# Designing a nanobody against a bacterial NTF2 family protein

The target is a bacterial protein of the nuclear transport factor 2 (NTF2) family, possibly a single domain of it. Its binding site combines an aromatic and aliphatic loop, a hydrophobic patch on neighbouring helices, and a strand tryptophan beside an acidic stretch.

Target sequence: MKMTYDEFAAWIDEYFEVFNKYGQDPDEIHRMDKYFSKDVVYNPYIAYVGKVEGRENWYKVLTSHPSGIERLTPEHLVIDERQQVFVAQIRTDIIDRDTQELLLTKRYLCRYPLVEEEGAMKIARLDFFWEILPTGALEIDDVFERDWKKNPDGPQRLES

Starting nanobody: QLQLVESGGGLVQAGGSMRLSCAASGTTKIGPDGWHRQAPGKQRELVAKIFFGVEIYDDSVKGRFTISRDNTKNTVYLQMNSLKVEDTAVYYCAALDMSSNFPVYWGQGTQVTVSS

Here is the predicted structure of the unmutated complex.
């Protein structure tokens, strides 16, 4: 059941609001089921990385860095009502959970095709395109490495 | 400078198992996070990768190969089970640097030969 332009714009606003509240919380990430297809595909468009397939795997990505909180601010939207696709220019602020210090601001352009699933429109794919920061700037690896390096055999551990 | 050193390759019979290791030295900001392979006359292809804690596998190895990482040793592993002749290739360890333009750093490669 396709959304009109105004319905789609409201849906997008809700999506970002809910994501910012729950999209990194392993105990509450299920609230994002309203917005992501079971078969969602995250494509980071980085050579030699491949794609993250399935909602459960996407949630593992989203919850992989709990000490660096992502706050997404959509700065610009392009909404294609006929195709049920939107593109967002997103400012991402990464904030230290404990100190509340702003660690990094980085922008993405993300294309979100939707699909009808169980009577609702849901995100089928996230096609991410990344800002290149100046040489020597902090990057995502710099701010997330604390969580990744604590896990001795791969998947993150959230305790210190 | 980052240095990646693979070990564990060699000759194995079809149906057998082998474990590859790759240790990094030189920097602590970027660690090994993936395995690729190149068979004779083919392009290098992704085998397995850990990306934000998610294991990504090429379809040809799903269920047979397992990637894992020991961050305390800055080492990534590839456990290869149920090996097939088609798995014969040079296997390269990789580290993705998510800074700048996403350069990939490669090890020298280790030969894996699967005999029938």
């Amino acid at each position: 059941m396709k959304m009109t332009y105004d319905e789609f714009a409201a849906w997008i606003d809700e999506y970002f609001e809910v994501f910012n509240k729950y999209g990194q919380d392993p105990d509450e990430i299920h609230r994002m089921d309203k917005y992501f297809s079971k078969d969602v595909v995250y494509n980071p468009y980085i050579a030699y990385v491949g794609k993250v397939e399935g909602r459960e795997n996407w949630y593992k990505v989203l919850t992989s860095h709990p000490s660096g909180i992502e706050r997404l601010t959509p700065e610009h939207l392009v909404i294609d009502e006929r195709q049920q696709v939107f593109v967002a220019q997103i400012r991402t602020d990464i904030i230290d959970r404990d100190t509340q210090e702003l660690l990094l601001t980085k922008r993405y352009l993300c294309r979100y095709p939707l699909v009808e699933e169980e009577g609702a429109m849901k995100i089928a794919r996230l096609d991410f395109f990344w800002e290149i920061l100046p040489t020597g700037a902090l990057e995502i690896d710099d701010v997330f490495e604390r969580d990744w390096k604590k896990n001795p055999d791969g998947p993150q551990r959230l305790e210190s | 400078q980052l240095q990646l050193v693979e070990s564990g390759g060699g000759l194995v019979q079809a149906g057998g198992s082998m474990r590859l290791s790759c240790a990094a030295s030189g920097t602590t900001k970027i660690g090994p996070d993936g395995w690729h392979r190149q068979a004779p006359g083919k392009q290098r292809e992704l085998v397995a990768k850990i990306f934000f804690g998610v294991e990504i596998y090429d379809d040809s190895v799903k269920g047979r190969f397992t990637i894992s990482r020991d961050n305390t040793k800055n080492t990534v592993y590839l456990q290869m089970n149920s090996l097939k002749v088609e798995d014969t290739a040079v296997y390269y360890c990789a580290a993705l640097d998510m800074s700048s333009n996403f350069p990939v750093y490669w090890g020298q490669g280790t030969q894996v030969t699967v005999s029938s």

Every structure and outcome here is computed, and none is backed by experiment. Numbering is sequential along each chain and follows no antibody scheme. All mutations are in the nanobody, and each mutant is compared with the reference, the best design so far.

## CDR3 beside the acidic stretch

Nanobody M98 rests against target W130 and D141, with a backbone hydrogen bond to D141, while P103 has no lasting contact. Is M98->W/P103->L a weaker or stronger partner for the target?

Prediction: Stronger, it appears, and both mutations enter the reference. The pose shifts, W98 spreads across target I46, W130, E139, I140 and D141, and nanobody S99 gains a backbone hydrogen bond with target G136. L103 stays unengaged, so the broad indole ring is the likelier cause, though this pair cannot establish that.

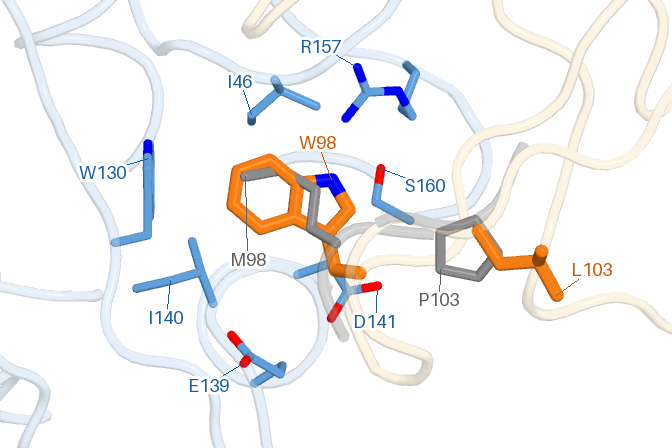
M98->W/P103->L, with old side chains gray, new ones orange, and target residues including I46, W130 and D141 blue. Each close-up shows one of several predicted models, with close polar atoms joined by dashes; only those that persist from model to model count as bonds in the text.

## CDR2 between loop and helices

Nanobody F52 nestles among target V61, F144 and W148, and T28 makes no steady contact. Does T28->V/F52->G gain or lose affinity?

Prediction: It loses affinity and is set aside. G52 only grazes target K60, V61, S64 and W148. Removing the ring probably leaves this hydrophobic patch unfilled.

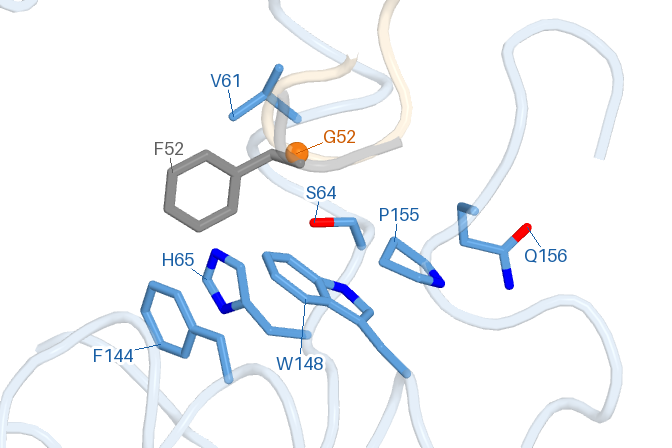
F52->G beside target V61, F144 and W148.

Nanobody F51 lies against target Y42, P44 and V49, and N101 against target I132. If the reference acquires F51->L/N101->I, which way does binding move?

Prediction: Sharply downward, most likely, so the reference stands. The mutant cannot be placed reliably, leaving no contacts to interpret. Leucine may cover the loop less well than a flat ring, but either mutation could be responsible.

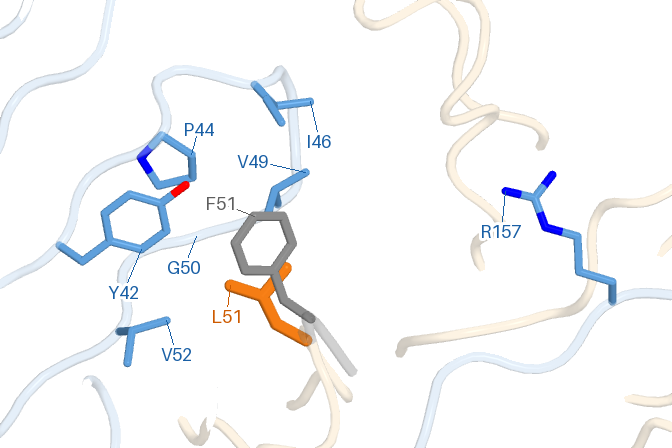
F51->L with target Y42, P44, I46 and V49.

Neither I30 nor G53 of the nanobody touches the target consistently. Does I30->V/G53->L enhance binding?

Prediction: Yes, modelled binding improves, and both mutations are carried forward. In a shifted pose, L53 reaches target S64 and W148, while V30 still lacks a partner. Leucine plausibly adds nonpolar contact where glycine offers none, although its effect is not isolated.

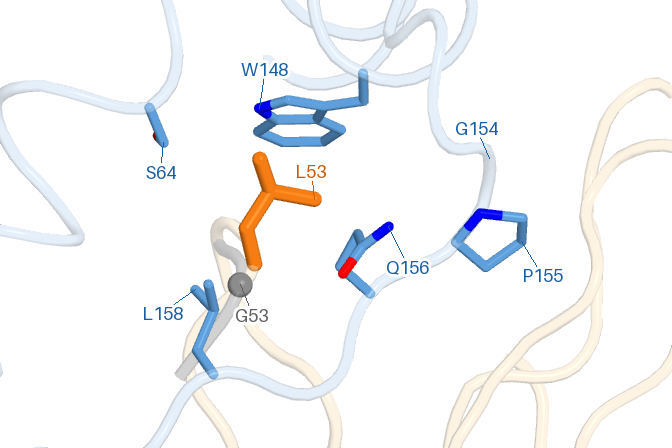
G53->L near target S64, W148 and P155.

Nanobody L53 now leans on target S64 and W148, and I56 on target K51 and V52. Does L53->M/I56->F bind less well than the reference?

Prediction: Yes, far less well, and it is discarded. M53 keeps leucine's partners and extends to target N151, P155 and Q156, while F56 meets target V52 and L158. Elsewhere, nanobody H36 loses its hydrogen bond to the target Y48 backbone, and F52 and V54 leave target H65 and N57, respectively. Contact with the target's C-terminal tail seems to come at the main site's expense.

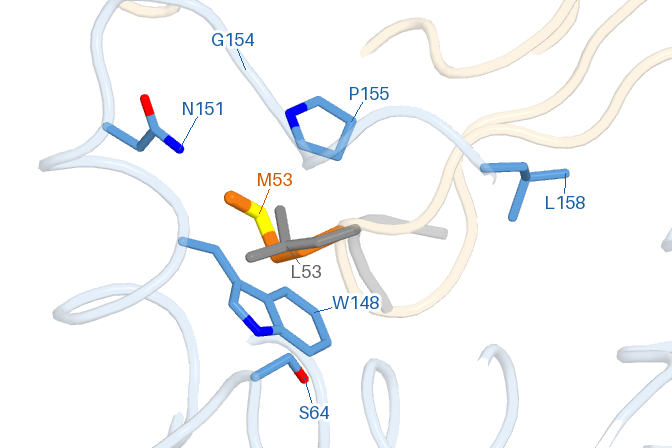
L53->M with target S64, W148, N151 and P155.

## The surfaces around target W130 and W148

Nanobody W98 covers target I46, W130, E139, I140 and D141. Does W98->R make a weaker or stronger partner?

Prediction: Much weaker, it appears, with no dependable pose, so W98 stays. The nearby acids might seem to invite arginine, but the position probably depends more on covering nonpolar surface.

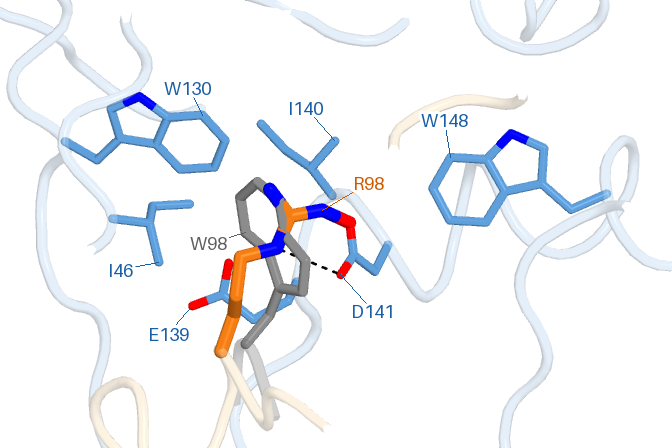
W98->R among target W130, E139, I140 and D141.

Nanobody L53 touches target S64 and W148, while S99 pairs backbone to backbone with target G136. Is affinity gained or lost with L53->Y/S99->F?

Prediction: Much is lost, and the reference is unchanged. No trustworthy pose emerges to explain why. Either bulky ring might crowd its surroundings.

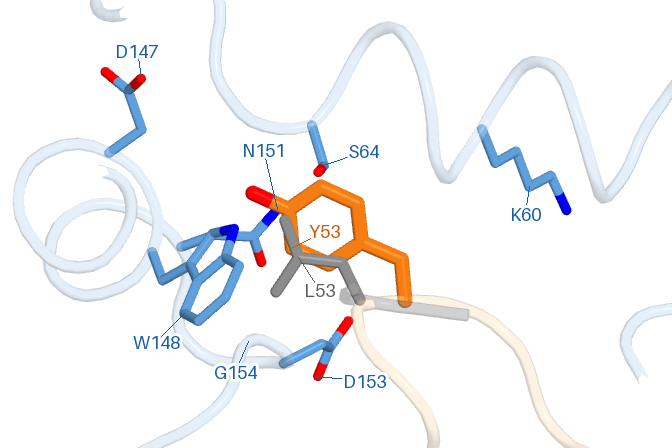
L53->Y near target K60, S64 and W148.

Nanobody E55 has no steady partner, whereas L53 sits against target S64 and W148. Where would L53->F/E55->D move binding?

Prediction: Downward, most likely, so neither is kept. F53 retains those partners and adds target N151, D153, G154 and P155, while D55 stays unengaged. Nanobody F51 trades target I46 for V52, suggesting that the larger ring disturbs the seating of CDR2.

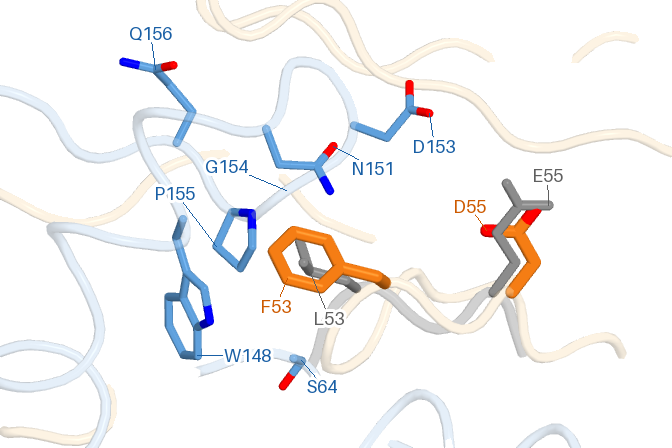
L53->F/E55->D with target S64, W148, N151 and P155.

Nanobody F52 contacts target V61, H65, F144 and W148, and S100 just brushes target T135. Does F52->L/S100->Y enhance binding?

Prediction: No, expected binding falls, and the reference holds. L52 meets target Y42, V61 and F144 and bonds through its backbone to S64, but gives up H65 and W148. Y100 settles on target T135, while nanobody S99 loses its bond to target G136. Either loss could explain the decline.

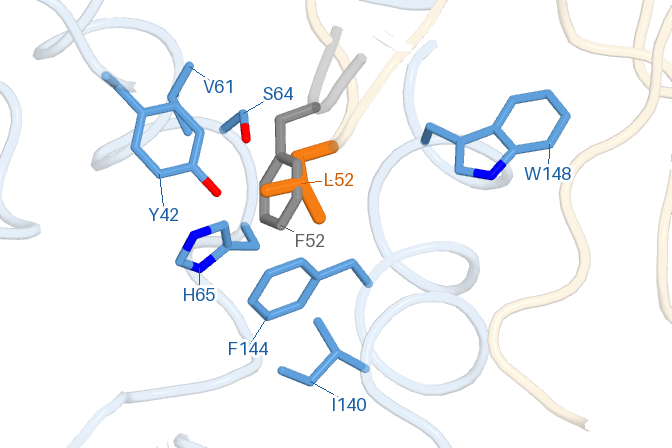
F52->L among target Y42, V61, H65, F144 and W148.

Nanobody W98 spans target I46, W130 and E139 through D141. Does the reversion W98->M bind less well than the reference?

Prediction: Yes, less well, so tryptophan remains. M98 touches target W130, I140 and D141 and regains its backbone bond to D141, but misses I46 and E139. The pose shifts, nanobody F51 and N101 release target Y42 and I132, and nanobody D97 approaches the like-charged target D141. This single mutation isolates the benefit of tryptophan, whose breadth probably helps seat the whole nanobody.

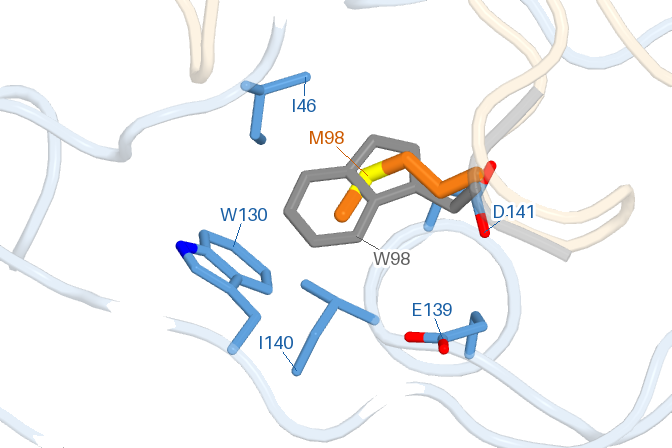
W98->M with target I46, W130, E139, I140 and D141.

## CDR2 along the helices

Nanobody V54 fits against target N57, K60 and V61. Is V54->I a weaker or stronger partner?

Prediction: Weaker, it appears, and valine is retained. I54 exchanges target N57 for V52, nanobody F51 loses target Y42, and nanobody K29 and L53 pick up contacts with the target's tail. Even one extra carbon may displace CDR2.

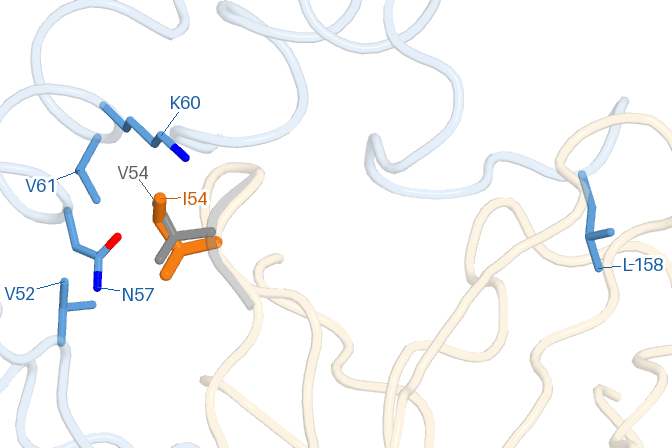
V54->I beside target V52, N57, K60 and V61.

Together, nanobody F52 and L53 cover target V61, S64, H65, F144 and W148. Does F52->P/L53->D gain or lose affinity?

Prediction: It loses a great deal and is dropped. In a shifted pose, P52 touches target W148 and P155, and D53 hydrogen-bonds to target N151. The framework gains bonds to the tail, but nanobody K29 loses its salt bridge to target D142, H36 its bond to target Y48, and F51 its contact with target Y42. A rigid proline and a carboxylate probably suit the hydrophobic patch poorly.

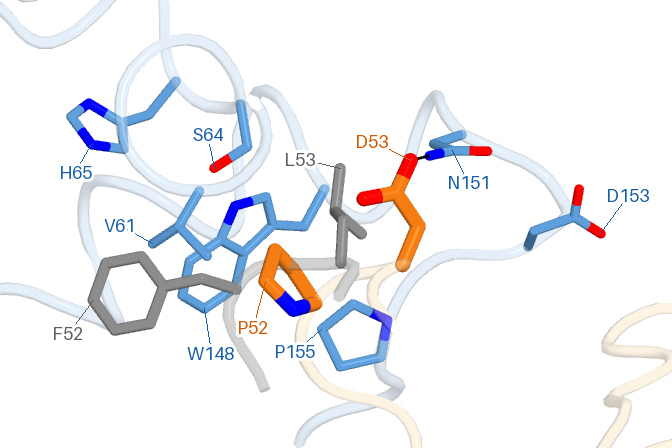
F52->P/L53->D with target V61, W148, N151 and P155.

## CDR3 over the strand tryptophan

Nanobody W98 lies over target W130 and its neighbours, and S99 bonds to the backbone of target G136. Which way would binding move with W98->K/S99->N?

Prediction: Steeply downward, most likely, leaving the reference in place. No reliable pose is found. Lysine, like arginine, probably cannot replace the indole surface, though N99 may contribute to the loss.

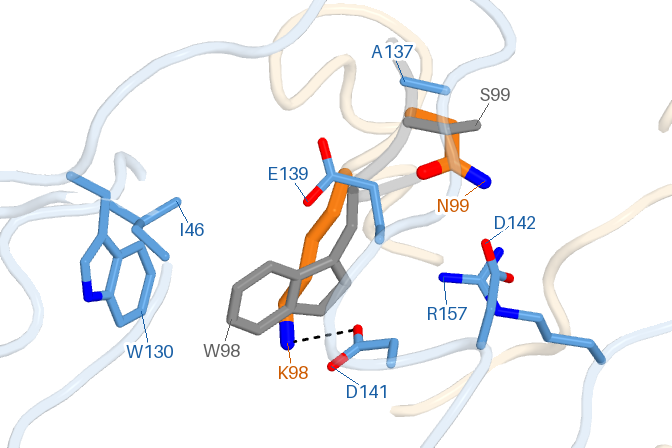
W98->K/S99->N near target W130, E139, D141 and D142.

Nanobody E55 lacks a lasting contact, while W98 engages target I46, W130 and E139 through D141. Does E55->W/W98->G enhance binding?

Prediction: No, computed binding drops greatly, and neither mutation is adopted. The placement is too uncertain to supply contacts. Stripping the side chain from position 98 is a plausible cause, but the role of W55 is unresolved.

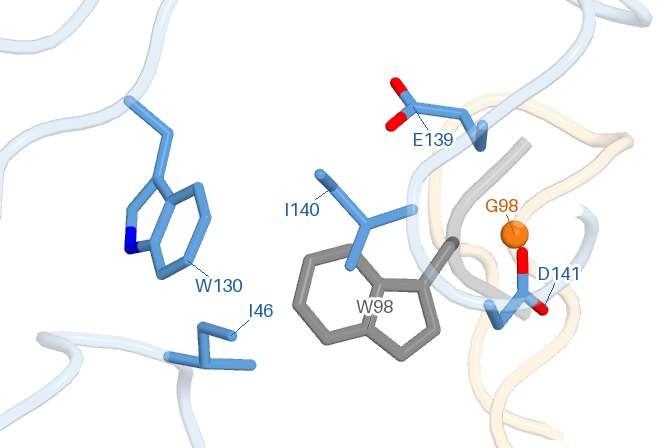
W98->G, laid onto the reference pose, with target I46, W130 and I140.

## CDR2 across the nonpolar surface

Nanobody F52 sits among target V61, H65, F144 and W148, and L96 touches target I46. Does F52->M/L96->V bind less well than the reference?

Prediction: Yes, less well, so both are left behind. M52 contacts target V61, W130 and W148, with a backbone bond to S64, but lacks H65 and F144. V96 falls short of target I46. Nanobody S99 gains hydrogen bonds to target A137 and D142, while H36 loses its bond to target Y48. The new polar contacts apparently cannot offset poorer packing.

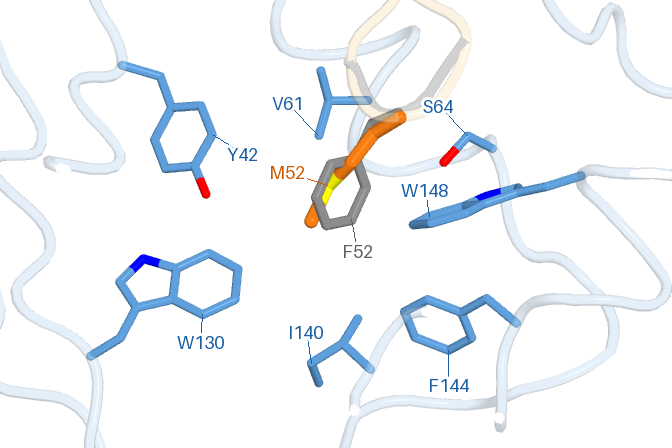
F52->M with target V61, S64, W130, F144 and W148.

Nanobody K49 rests on target V49. Is K49->F a weaker or stronger partner?

Prediction: Stronger, it appears, and it becomes the reference. F49 still meets target V49, and nanobody I56 gains target V49 and G50, although W98 relinquishes target I46. A neutral ring probably suits the valine better than a charged side chain that is costly to shield from water.

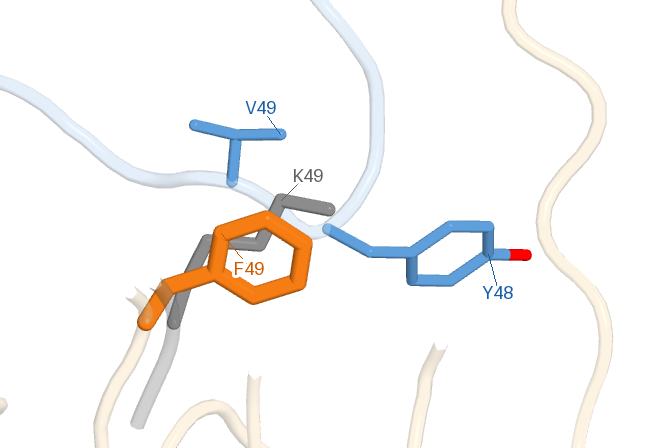
K49->F beside target Y48 and V49.

In this reference, nanobody F52 touches target V61, H65, F144 and W148, and its backbone bonds to target S64. Does F52->L alone gain or lose affinity?

Prediction: It loses affinity, so F52 stays. L52 keeps target V61, W148 and the S64 bond but no longer reaches H65 or F144. Hydrophobicity alone seems insufficient without the ring's size and shape.

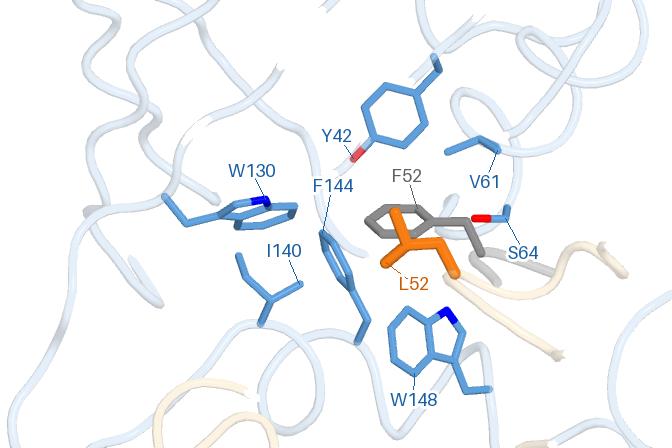
F52->L with target V61, S64, F144 and W148.

## The whole interface

The best design carries I30->V/K49->F/G53->L/M98->W/P103->L. It is predicted to bind far better than the starting nanobody, and its interface is modelled with confidence.

Final nanobody: QLQLVESGGGLVQAGGSMRLSCAASGTTKVGPDGWHRQAPGKQRELVAFIFFLVEIYDDSVKGRFTISRDNTKNTVYLQMNSLKVEDTAVYYCAALDWSSNFLVYWGQGTQVTVSS

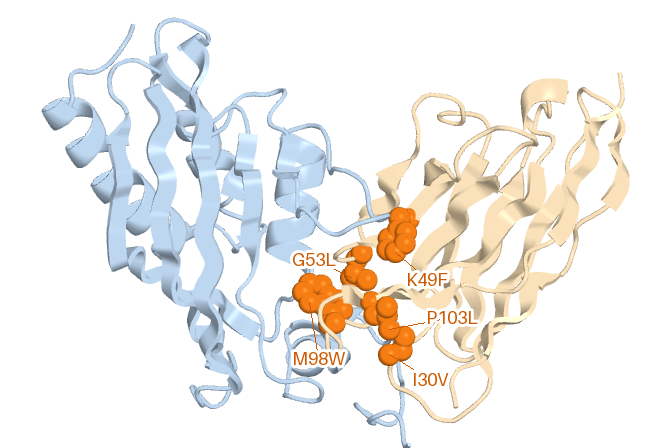
The final complex, with the target pale blue, the nanobody pale orange, and side chains that differ from the start as orange spheres.

The predictions favor aromatic anchors on the nanobody: tryptophan at 98 over target W130 and I140, phenylalanine at 52 among target V61, H65, F144 and W148, and phenylalanine at 49 against target V49. Single mutations support each, as well as valine over isoleucine at 54. Paired mutations suggest, less firmly, phenylalanine at 51, leucine at 53 and 96, isoleucine at 56, and serine at 99. V30 and L103 have no demonstrated benefit. Around this core, nanobody H36, V104 and W106 surround target Y48, and nanobody K29 forms salt bridges with target D141 and D142.

The predictions disfavor shrinking the anchors at 52 and 98, placing a positive charge at 98 merely because acids lie nearby, and enlarging the side chains at 53 and 54 beyond leucine and valine. They favor a well-seated nonpolar core over extra contacts with the target's tail.